User: The target is ThiS, the thiamine biosynthesis protein from an unclassified Saccharospirillum.
Target sequence: MALFVNGEVVQLDSGTTLAALMNERYGERDNMAVALNRMVVPRADWARTELNQADRLDVFHAVAGG
Starting binder sequence: MARYRIEANGRVVEVEGESKAAGYLLYPLFINSTEESVDEFAERFAGNTLKRVLDFAKSMGFRLLEFEESEDSLRFVLEADDLKITVERID

Computed backbone of the complex, before any changes:
Amino acid sequence: MALFVNGEVVQLDSGTTLAALMNERYGERDNMAVALNRMVVPRADWARTELNQADRLDVFHAVAGG
Amino acid sequence: MARYRIEANGRVVEVEGESKAAGYLLYPLFINSTEESVDEFAERFAGNTLKRVLDFAKSMGFRLLEFEESEDSLRFVLEADDLKITVERID
Repeated sequence: MALFVNGEVVQLDSGTTLAALMNERYGERDNMAVALNRMVVPRADWARTELNQADRLDVFHAVAGG
Repeated sequence: MARYRIEANGRVVEVEGESKAAGYLLYPLFINSTEESVDEFAERFAGNTLKRVLDFAKSMGFRLLEFEESEDSLRFVLEADDLKITVERID
């Protein structure tokens, strides 16, 4: 499947979770924040958030440490 | 439609509607990660709720210093490092 990360096309296997994507692309997750289709996704939900064809992710550096 | 006052970094915004308020609450959380104006940012994220954004901020490490909620009122204060954000329903 193909989706968008900060406007860049990214190819992923179907069933990939947000947690898997964040770990693979960004490795160590230092103060990272994510919105999926303009909806913020708390870190606790990443592992149970499945990504779909044409999803749009906005990935940010968080203001506060955590 | 409820009105909200959001104060952060010396900036005060008053808006109508929870969706707009949620977007304006999100802006100071990402101020170092966006080149958008506050208005452009808030419009892009206007689909969120205040509760969703509050939970999101806590997951990022913000502390909830004050929280009061009743049938017709809402007020909370979030703080992390040097950033303090106050949200209050004002109608």
Everything said here about structure and binding is computed from modelled complexes, and no experiment has tested it. Take L29M, R44W and N48M together on the starting binder. What did the old residues do, and how does the variant fare?

Model: In the binder's first helix, Leu29 only grazes the target's Ala62 and Val63. Arg44, in the second helix, forms a salt bridge with the target's Asp58. Asn48, in the loop after it, hydrogen-bonds to the backbone of the target's Arg38 and Val40 and rests against Met39. The variant is predicted to bind worse, so the starting binder remains the best design so far. The model finds no dependable placement for the new side chains. Trp44 has no charge to offer Asp58 and Met48 lacks the amide of Asn, which may both matter, but the three substitutions can't be separated.

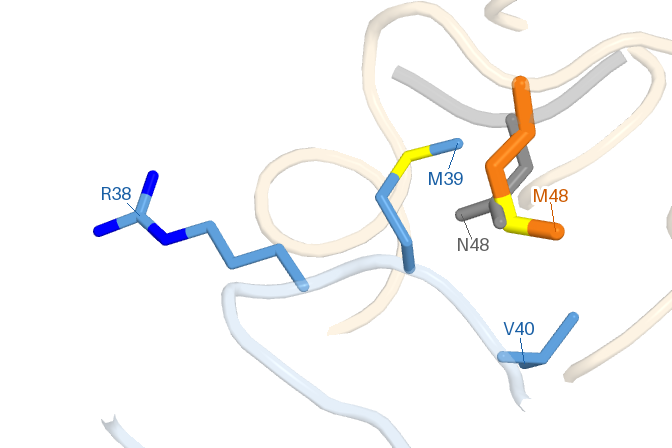
N48M laid onto the earlier design's pose, with the old side chain in gray, the new one in orange and the target's Arg38, Met39 and Val40 in blue. The close-ups each come from a single predicted structure, whose polar contacts are dashed; the text follows the consensus of the predictions, so the two can differ.

User: Next, R44L, R52A and F56I, again on the starting binder?

Model: Arg44 holds the salt bridge with the target's Asp58. Arg52, in the third helix, packs against the target's Met39 and Val40 and hydrogen-bonds to the backbone of Val40. Phe56, a turn further along, sits against Ala33, Val40 and Val41. Predicted affinity is lower, and the substitutions are dropped. No trustworthy pose emerges, so the new contacts are unknown. A likely factor is that two charged side chains give way to uncharged ones, though Phe56 changes too and the blame can't be divided.

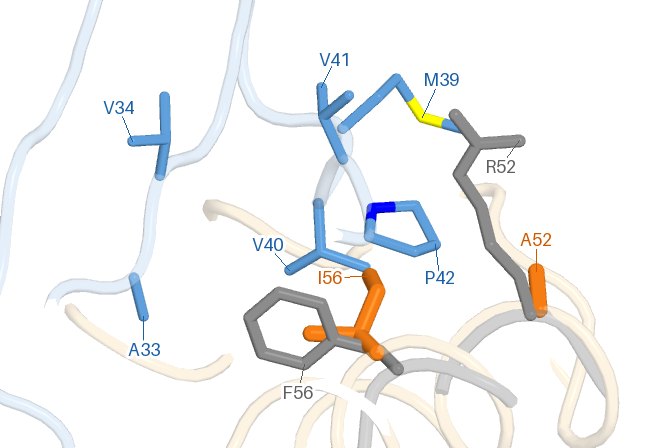
F56I and R52A laid onto the earlier design's pose, near the target's Ala33, Val34, Met39, Val40, Val41 and Pro42.

User: What about R44K alone, which keeps the positive charge facing Asp58?

Model: It is predicted to be harmless: affinity is about the same, and the starting binder stays the reference. Lys44 keeps the salt bridge with the target's Asp58 and also lies along Arg38. The retained charge probably explains why so little changes.

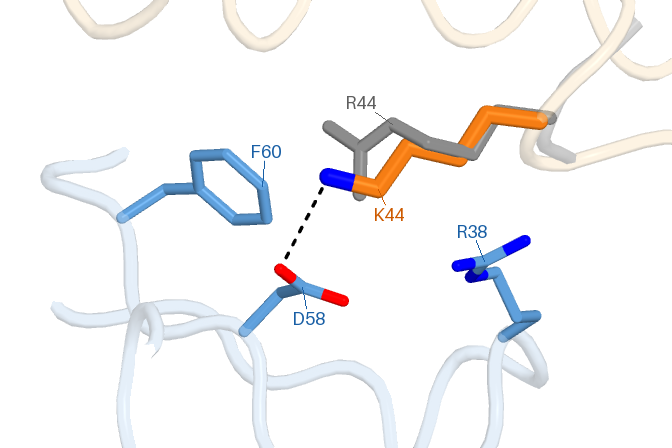
R44K beside the target's Arg38, Asp58 and Phe60.

User: Now N48Y with F56V. One is in the loop, the other in the third helix.

Model: Asn48 hydrogen-bonds to the backbone of the target's Arg38 and Val40 and touches Met39, while Phe56 packs on Ala33, Val40 and Val41. The pair is predicted to bind worse and isn't kept. The modelled pose is too uncertain to read contacts from. Val is much smaller than Phe and would probably fill less of that nonpolar patch, but Tyr48 may be equally to blame.

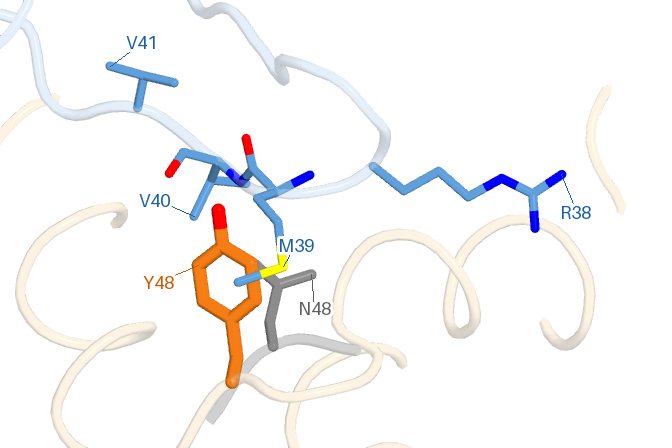
N48Y laid onto the earlier design's pose, near the target's Arg38, Met39, Val40 and Val41.

User: And M60L, by itself, near the end of the third helix?

Model: Met60 packs on the target's Ala62. With Leu there, predicted affinity is far higher, and M60L is carried forward in the best design so far. Leu60 still packs on Ala62, and the binder's Leu83, in its last strand, now reaches the target's Val63. Leu is branched and less flexible than Met, which may suit this nonpolar spot, but one added contact hardly accounts for so large a gain.

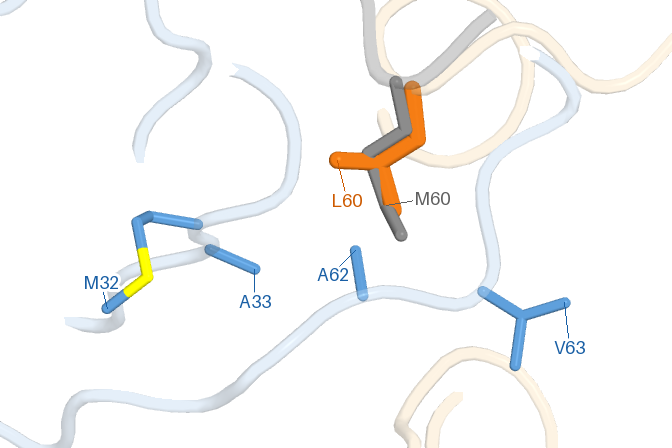
M60L near the target's Met32, Ala33, Ala62 and Val63.

User: On that Leu60 design, what do R52K, F62G and L83F do together?

Model: Arg52 packs on the target's Met39 and Val40 and hydrogen-bonds to the backbone of Val40. Phe62, in a loop, just brushes Val63, and Leu83 packs on that same residue. The variant is predicted to bind far worse, and the Leu60 design stands. Its interface can't be modelled with confidence. Lys52 keeps the charge of Arg, so charge loss isn't the explanation; removing the Phe62 side chain or enlarging residue 83 could be, but nothing here tells them apart.

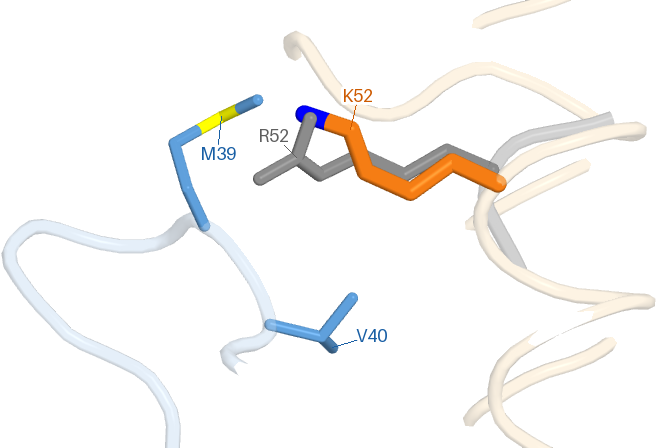
R52K near the target's Met39 and Val40.

User: F45Y alone, then, in the second helix?

Model: Phe45 packs on the target's Ala35, Arg38, Asp58 and Phe60. The substitution leaves predicted affinity about level, so it isn't carried forward. Tyr45 still packs on Ala35, Arg38 and Phe60, and adds a hydrogen bond to Asp58. Meanwhile the binder's Arg44 loses its salt bridge with Asp58 and ends up near the like-charged Arg38. The polar gain and the lost salt bridge may roughly cancel.

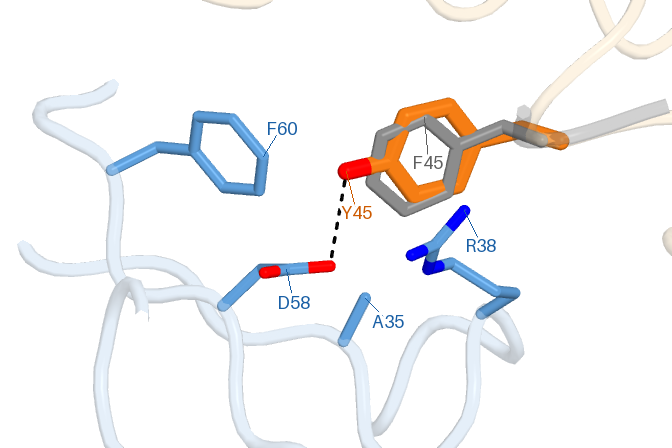
F45Y among the target's Ala35, Arg38, Asp58 and Phe60.

User: Suppose F45Y comes with S59D, in the third helix?

Model: Phe45 has the contacts just described, and Ser59 only skims the target's Pro42. Together they are predicted to be very harmful, and the best design so far is unchanged. No reliable pose is found. Since F45Y alone is about neutral on this same design, the harm appears with S59D, at least in this company. In this setting, an acid near nonpolar Pro42 may be poorly accommodated.

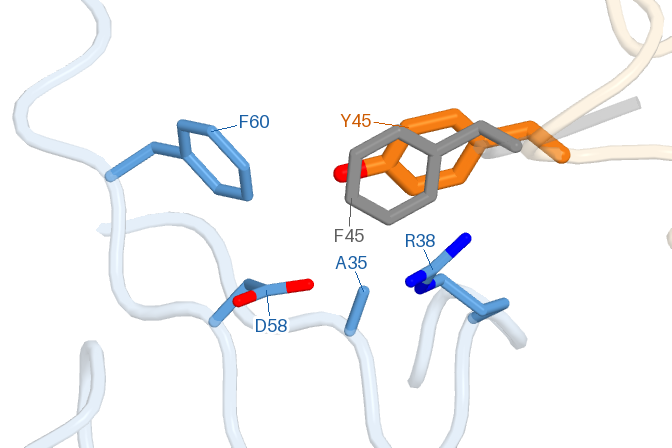
F45Y among the target's Ala35, Arg38, Asp58 and Phe60, in the variant that also carries S59D.

User: How about L29G, F30G and D81H?

Model: Leu29 now shares a backbone-to-backbone hydrogen bond with the target's Val63. Its neighbour Phe30 packs on Ala33 and Phe60, and Asp81, in a loop, has no steady target contact. Predicted affinity drops sharply, and none of the three is kept. The model can't place this interface reliably. Gly30 has no side chain to cover Phe60, a probable part of the loss, though the substitutions were only tried together.

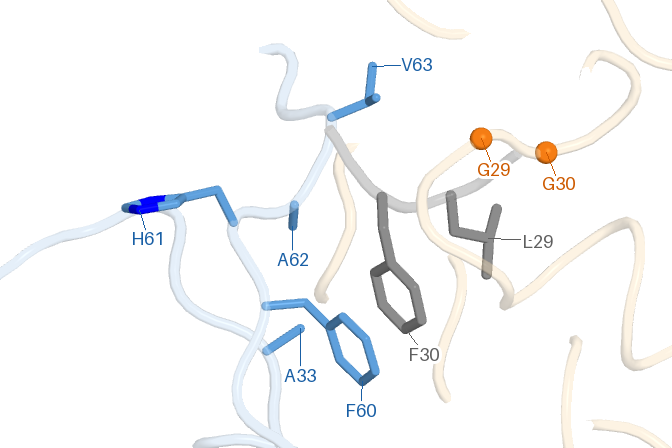
F30G and L29G laid onto the earlier design's pose, near the target's Ala33, Phe60, His61, Ala62 and Val63.

User: And L29N, F41Q and F45M?

Model: Leu29 has that backbone hydrogen bond with Val63, Phe41 in the second helix packs on the target's Phe60, and Phe45 covers Ala35, Arg38, Asp58 and Phe60. This variant, too, is predicted to bind far worse, and the Leu60 design is retained. Its contacts remain unresolved. Two aromatic rings disappear from around Phe60, which plausibly weakens the packing there, but L29N could contribute as well.

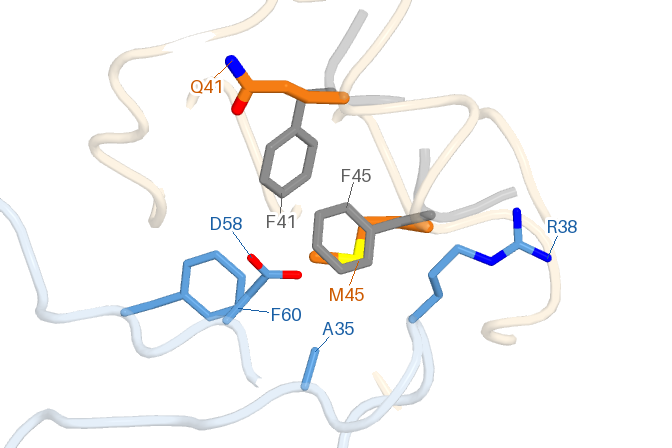
F45M and F41Q near the target's Ala35, Arg38, Asp58 and Phe60.

User: F45M again, now with N48I and L83V?

Model: Phe45 packs on the target's Ala35, Arg38, Asp58 and Phe60; Asn48 hydrogen-bonds to the backbone of Arg38 and Val40 and touches Met39; Leu83 packs on Val63. The outcome is a large predicted loss of affinity, and the best design so far doesn't change. Again there is no settled pose. Ile48 can't replace the side-chain hydrogen bonds of Asn, a likely cost, but its share is unknown.

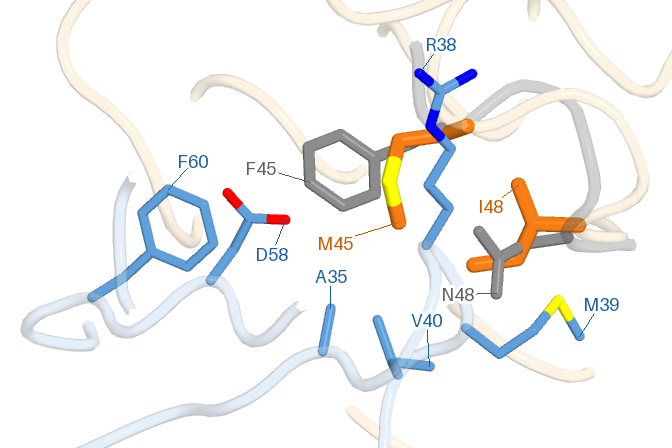
F45M and N48I laid onto the earlier design's pose, near the target's Ala35, Arg38, Met39, Val40, Asp58 and Phe60.

User: What if F30Y, F45S and L83A are combined?

Model: Phe30 packs on the target's Ala33 and Phe60, Phe45 on Ala35, Arg38, Asp58 and Phe60, and Leu83 on Val63. The combination is predicted to be very harmful and is set aside. Here the binder shifts on the target. Tyr30 takes over the contacts Phe45 had and hydrogen-bonds to Asp58, while Ser45 merely grazes Arg38 and Met39 and Ala83 touches nothing steadily. Glu36 gains a salt bridge with Arg38, but Leu29 loses its bond to Val63. Ser and Ala are probably too small to hold the original packing.

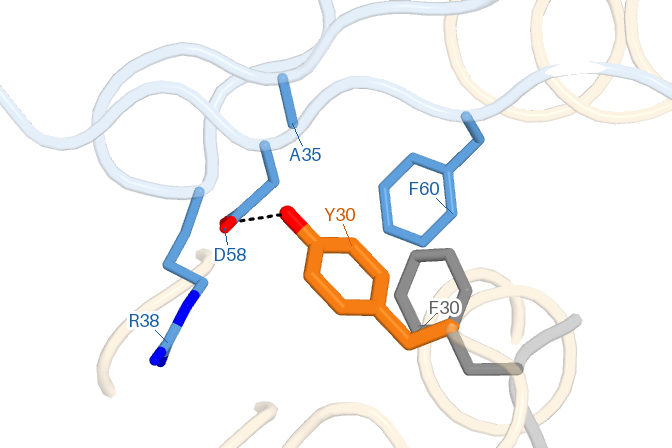
F30Y near the target's Ala35, Arg38, Asp58 and Phe60, with the old binder laid onto the new pose.

User: Now F45Y and S59D return, joined by R52L.

Model: Arg52 packs on the target's Met39 and Val40 and hydrogen-bonds to Val40's backbone; Phe45 and Ser59 are as before. This variant is predicted to bind better, and all three substitutions join Leu60 in the best design so far. The pose shifts. Leu52 packs on Val40 and Pro42, and Tyr45 packs on Arg38 and hydrogen-bonds to Asp58. Asp59 packs on Ala33 and Arg43, its side chain hydrogen-bonds to Arg43's backbone, and its own backbone bonds to that of Met32. Phe30 lets go of Ala33, and Leu29 of Val63. Without R52L, the other two were predicted to be far worse, so Leu52 makes the difference in their company, probably because it suits nonpolar Val40 and Pro42.

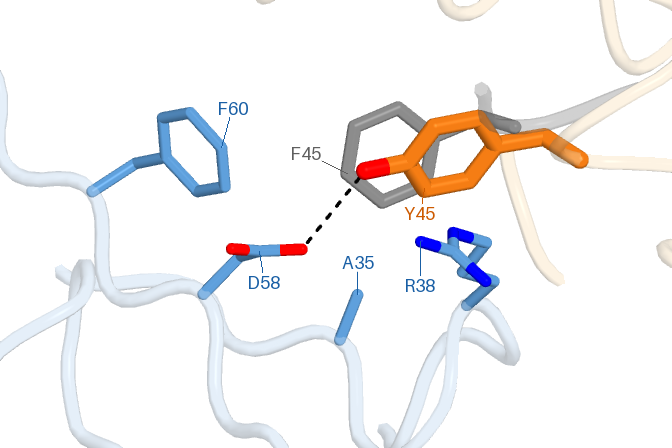
F45Y near the target's Ala35, Arg38, Asp58 and Phe60, in the variant that also carries R52L and S59D.

User: In this new pose, does R44K matter?

Model: Arg44 now sits near the target's Arg38, like charge facing like. Swapping in Lys leaves predicted affinity essentially unchanged, and the design keeps Arg44. Lys44 stays close to Arg38 and also packs along it. The charge is the same, so a small effect is unsurprising.

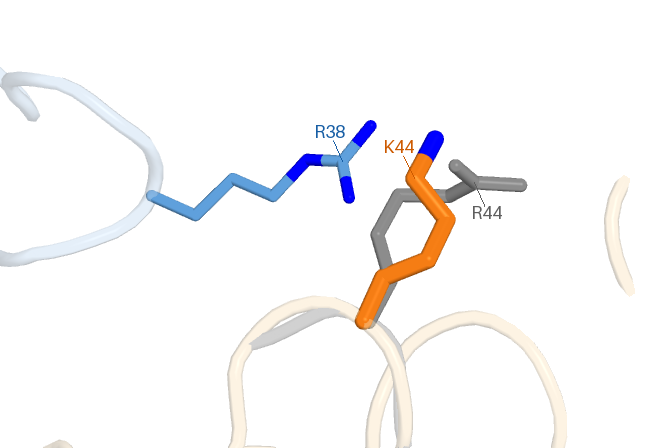
R44K beside the target's Arg38.

User: And L52D, F56M and L60S, all in the third helix?

Model: Leu52 packs on the target's Val40 and Pro42, Phe56 on Ala33, Val34, Val40 and Phe60, and Leu60 on Ala33, Phe60 and His61. Predicted affinity is far lower, and the design before it stays in place. The binder shifts again: Asp52 only skims Val40, Met56 keeps Ala33 and Val40, and Ser60 has just glancing contacts. Asp59 also loses its backbone bond to Met32. Putting a charge and a small polar residue on a nonpolar surface is the likely problem, though the shares can't be assigned.

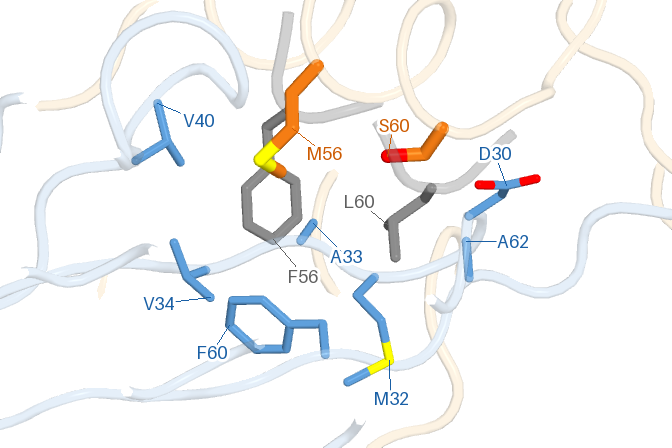
L60S and F56M near the target's Asp30, Met32, Ala33, Val34, Val40, Phe60 and Ala62.

User: Y45F with F56K?

Model: Tyr45 packs on the target's Arg38 and hydrogen-bonds to Asp58; Phe56 lies against Ala33, Val34, Val40 and Phe60. The pair is predicted to bind far worse and goes no further. No firm pose results. Phe45 can't make the hydrogen bond to Asp58, but a charged Lys56 among nonpolar residues is the more likely culprit, an inference since the two came together.

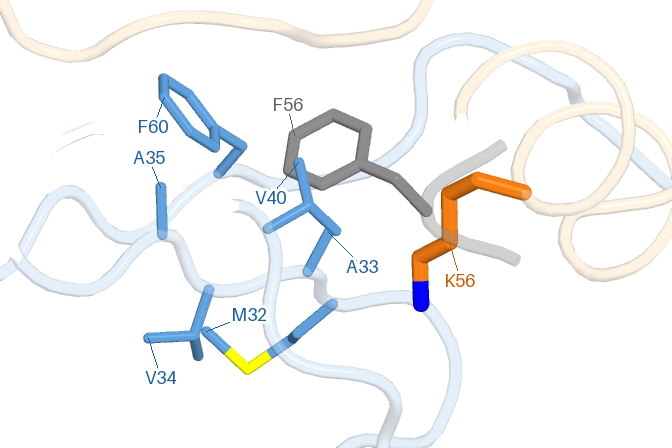
F56K near the target's Met32, Ala33, Val34, Ala35, Val40 and Phe60.

User: Then F56M with D81E?

Model: Phe56 has the same four neighbours, and the side chain of Asp81 now hydrogen-bonds to the backbone of the target's Gly66. The result is a much lower predicted affinity, and neither substitution is adopted. Met56 still packs on Ala33, Val40 and Phe60, losing only Val34, while Glu81 merely grazes Ala64. Losing the Gly66 bond may hurt, but these modest changes don't fully explain so large a drop.

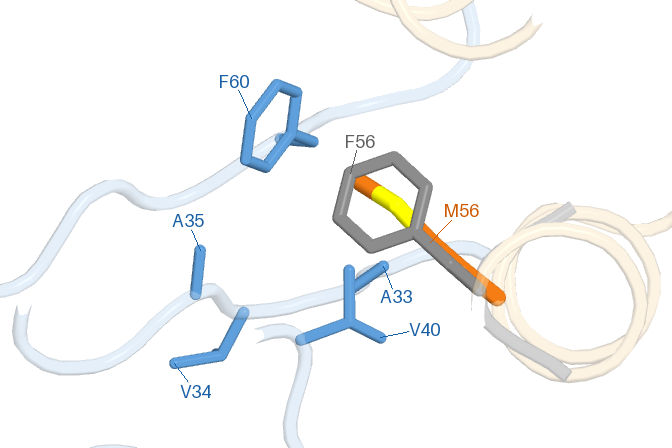
F56M near the target's Ala33, Val34, Ala35, Val40 and Phe60.

User: What of L52M and D59E, which keep a nonpolar residue and an acid?

Model: Leu52 packs on the target's Val40 and Pro42, and Asp59 has its bonds to Met32 and Arg43 and its packing on Ala33 and Arg43. Even so, the substitutions are predicted to be very harmful together, and the best design so far holds. The pose is unreliable, so the contacts can't explain why. Glu is longer than Asp and may not fit the same place, but Met52 isn't cleared either.

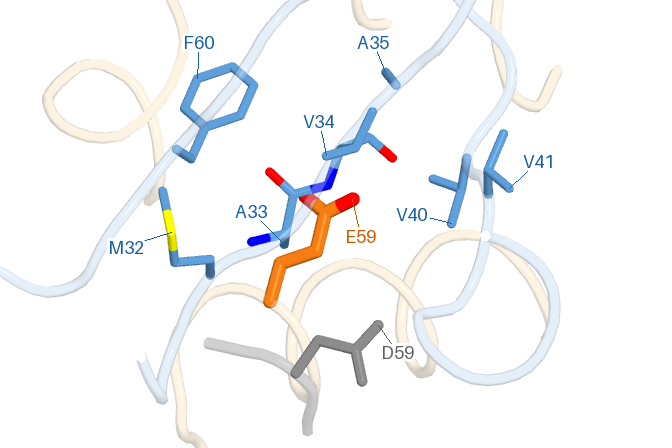
D59E laid onto the earlier design's pose, near the target's Met32, Ala33, Val34, Ala35, Val40, Val41 and Phe60.

User: Back in the first helix, what does F30A do when paired with R44K?

Model: Phe30 packs on the target's Phe60, and Arg44 sits near Arg38. Predicted affinity is higher, and both substitutions are carried forward. Ala30 still packs on Phe60, the binder's Ser33 joins it there, and Leu60 reaches Met32. Lys44 packs on Arg38 despite the like charge. R44K alone was about neutral on this same design, so the gain likely depends on F30A; a smaller residue may let its neighbours fit better.

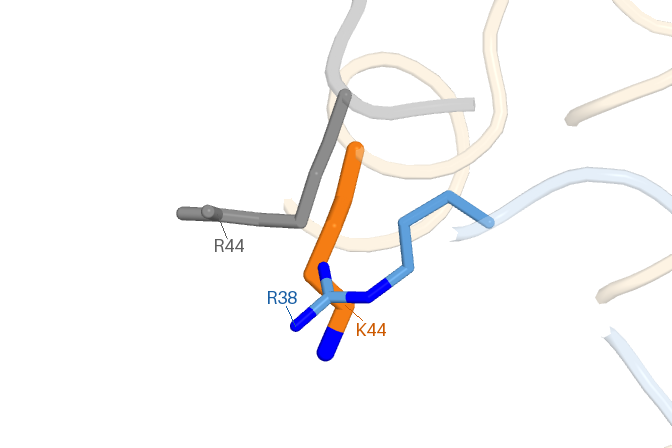
R44K beside the target's Arg38, in the variant that also carries F30A.

User: Which sequence is the overall best, and how does it compare with the start?

Model: It is this last variant, with F30A, R44K, F45Y, R52L, S59D and M60L, and it is predicted to bind far better than the starting binder.
Final binder sequence: MARYRIEANGRVVEVEGESKAAGYLLYPLAINSTEESVDEFAEKYAGNTLKLVLDFAKDLGFRLLEFEESEDSLRFVLEADDLKITVERID

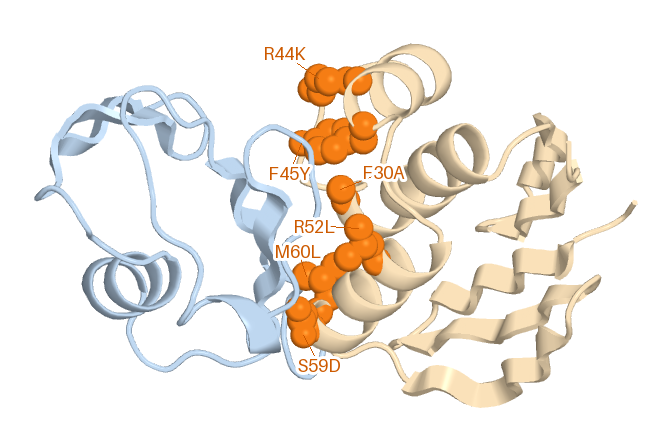
The whole final complex, with the target in pale blue, the binder in pale orange and the side chains that differ from the start as orange spheres.

User: So what does this target want from a binder?

Model: The predictions favor a third helix that is mostly nonpolar where it meets the target. Position 60 has the clearest lesson: Leu beats Met on its own, and it ends up against Met32, Ala33, Phe60 and His61. Position 56 favors Phe, over Ala33, Val40 and Phe60; every variant that replaced it did worse, though always alongside other substitutions. Position 52 favors Leu against Val40 and Pro42, at least with Tyr45 and Asp59 present. Asp59 suits the edge near Met32 and Arg43 only in that setting, since it looked harmful while Arg52 remained.

In the second helix, position 45 seems to want an aromatic side chain. Phe and Tyr are about equal in the one direct comparison, and Tyr can hydrogen-bond to Asp58. Position 44 accepts Arg or Lys alike. In the loop, keep Asn48, whose side chain bonds to the backbone of Arg38 and Val40; its replacements all came in losing combinations. At position 30, small Ala is favored in the final pose, but Gly failed in a different setting and company.

Avoid placing charged residues at positions 52 and 56, against the nonpolar patch around Val40 and Phe60, and avoid shrinking several packing residues at once. Treat a substitution's value as dependent on its neighbours: S59D shows how a predicted liability can become part of a better design.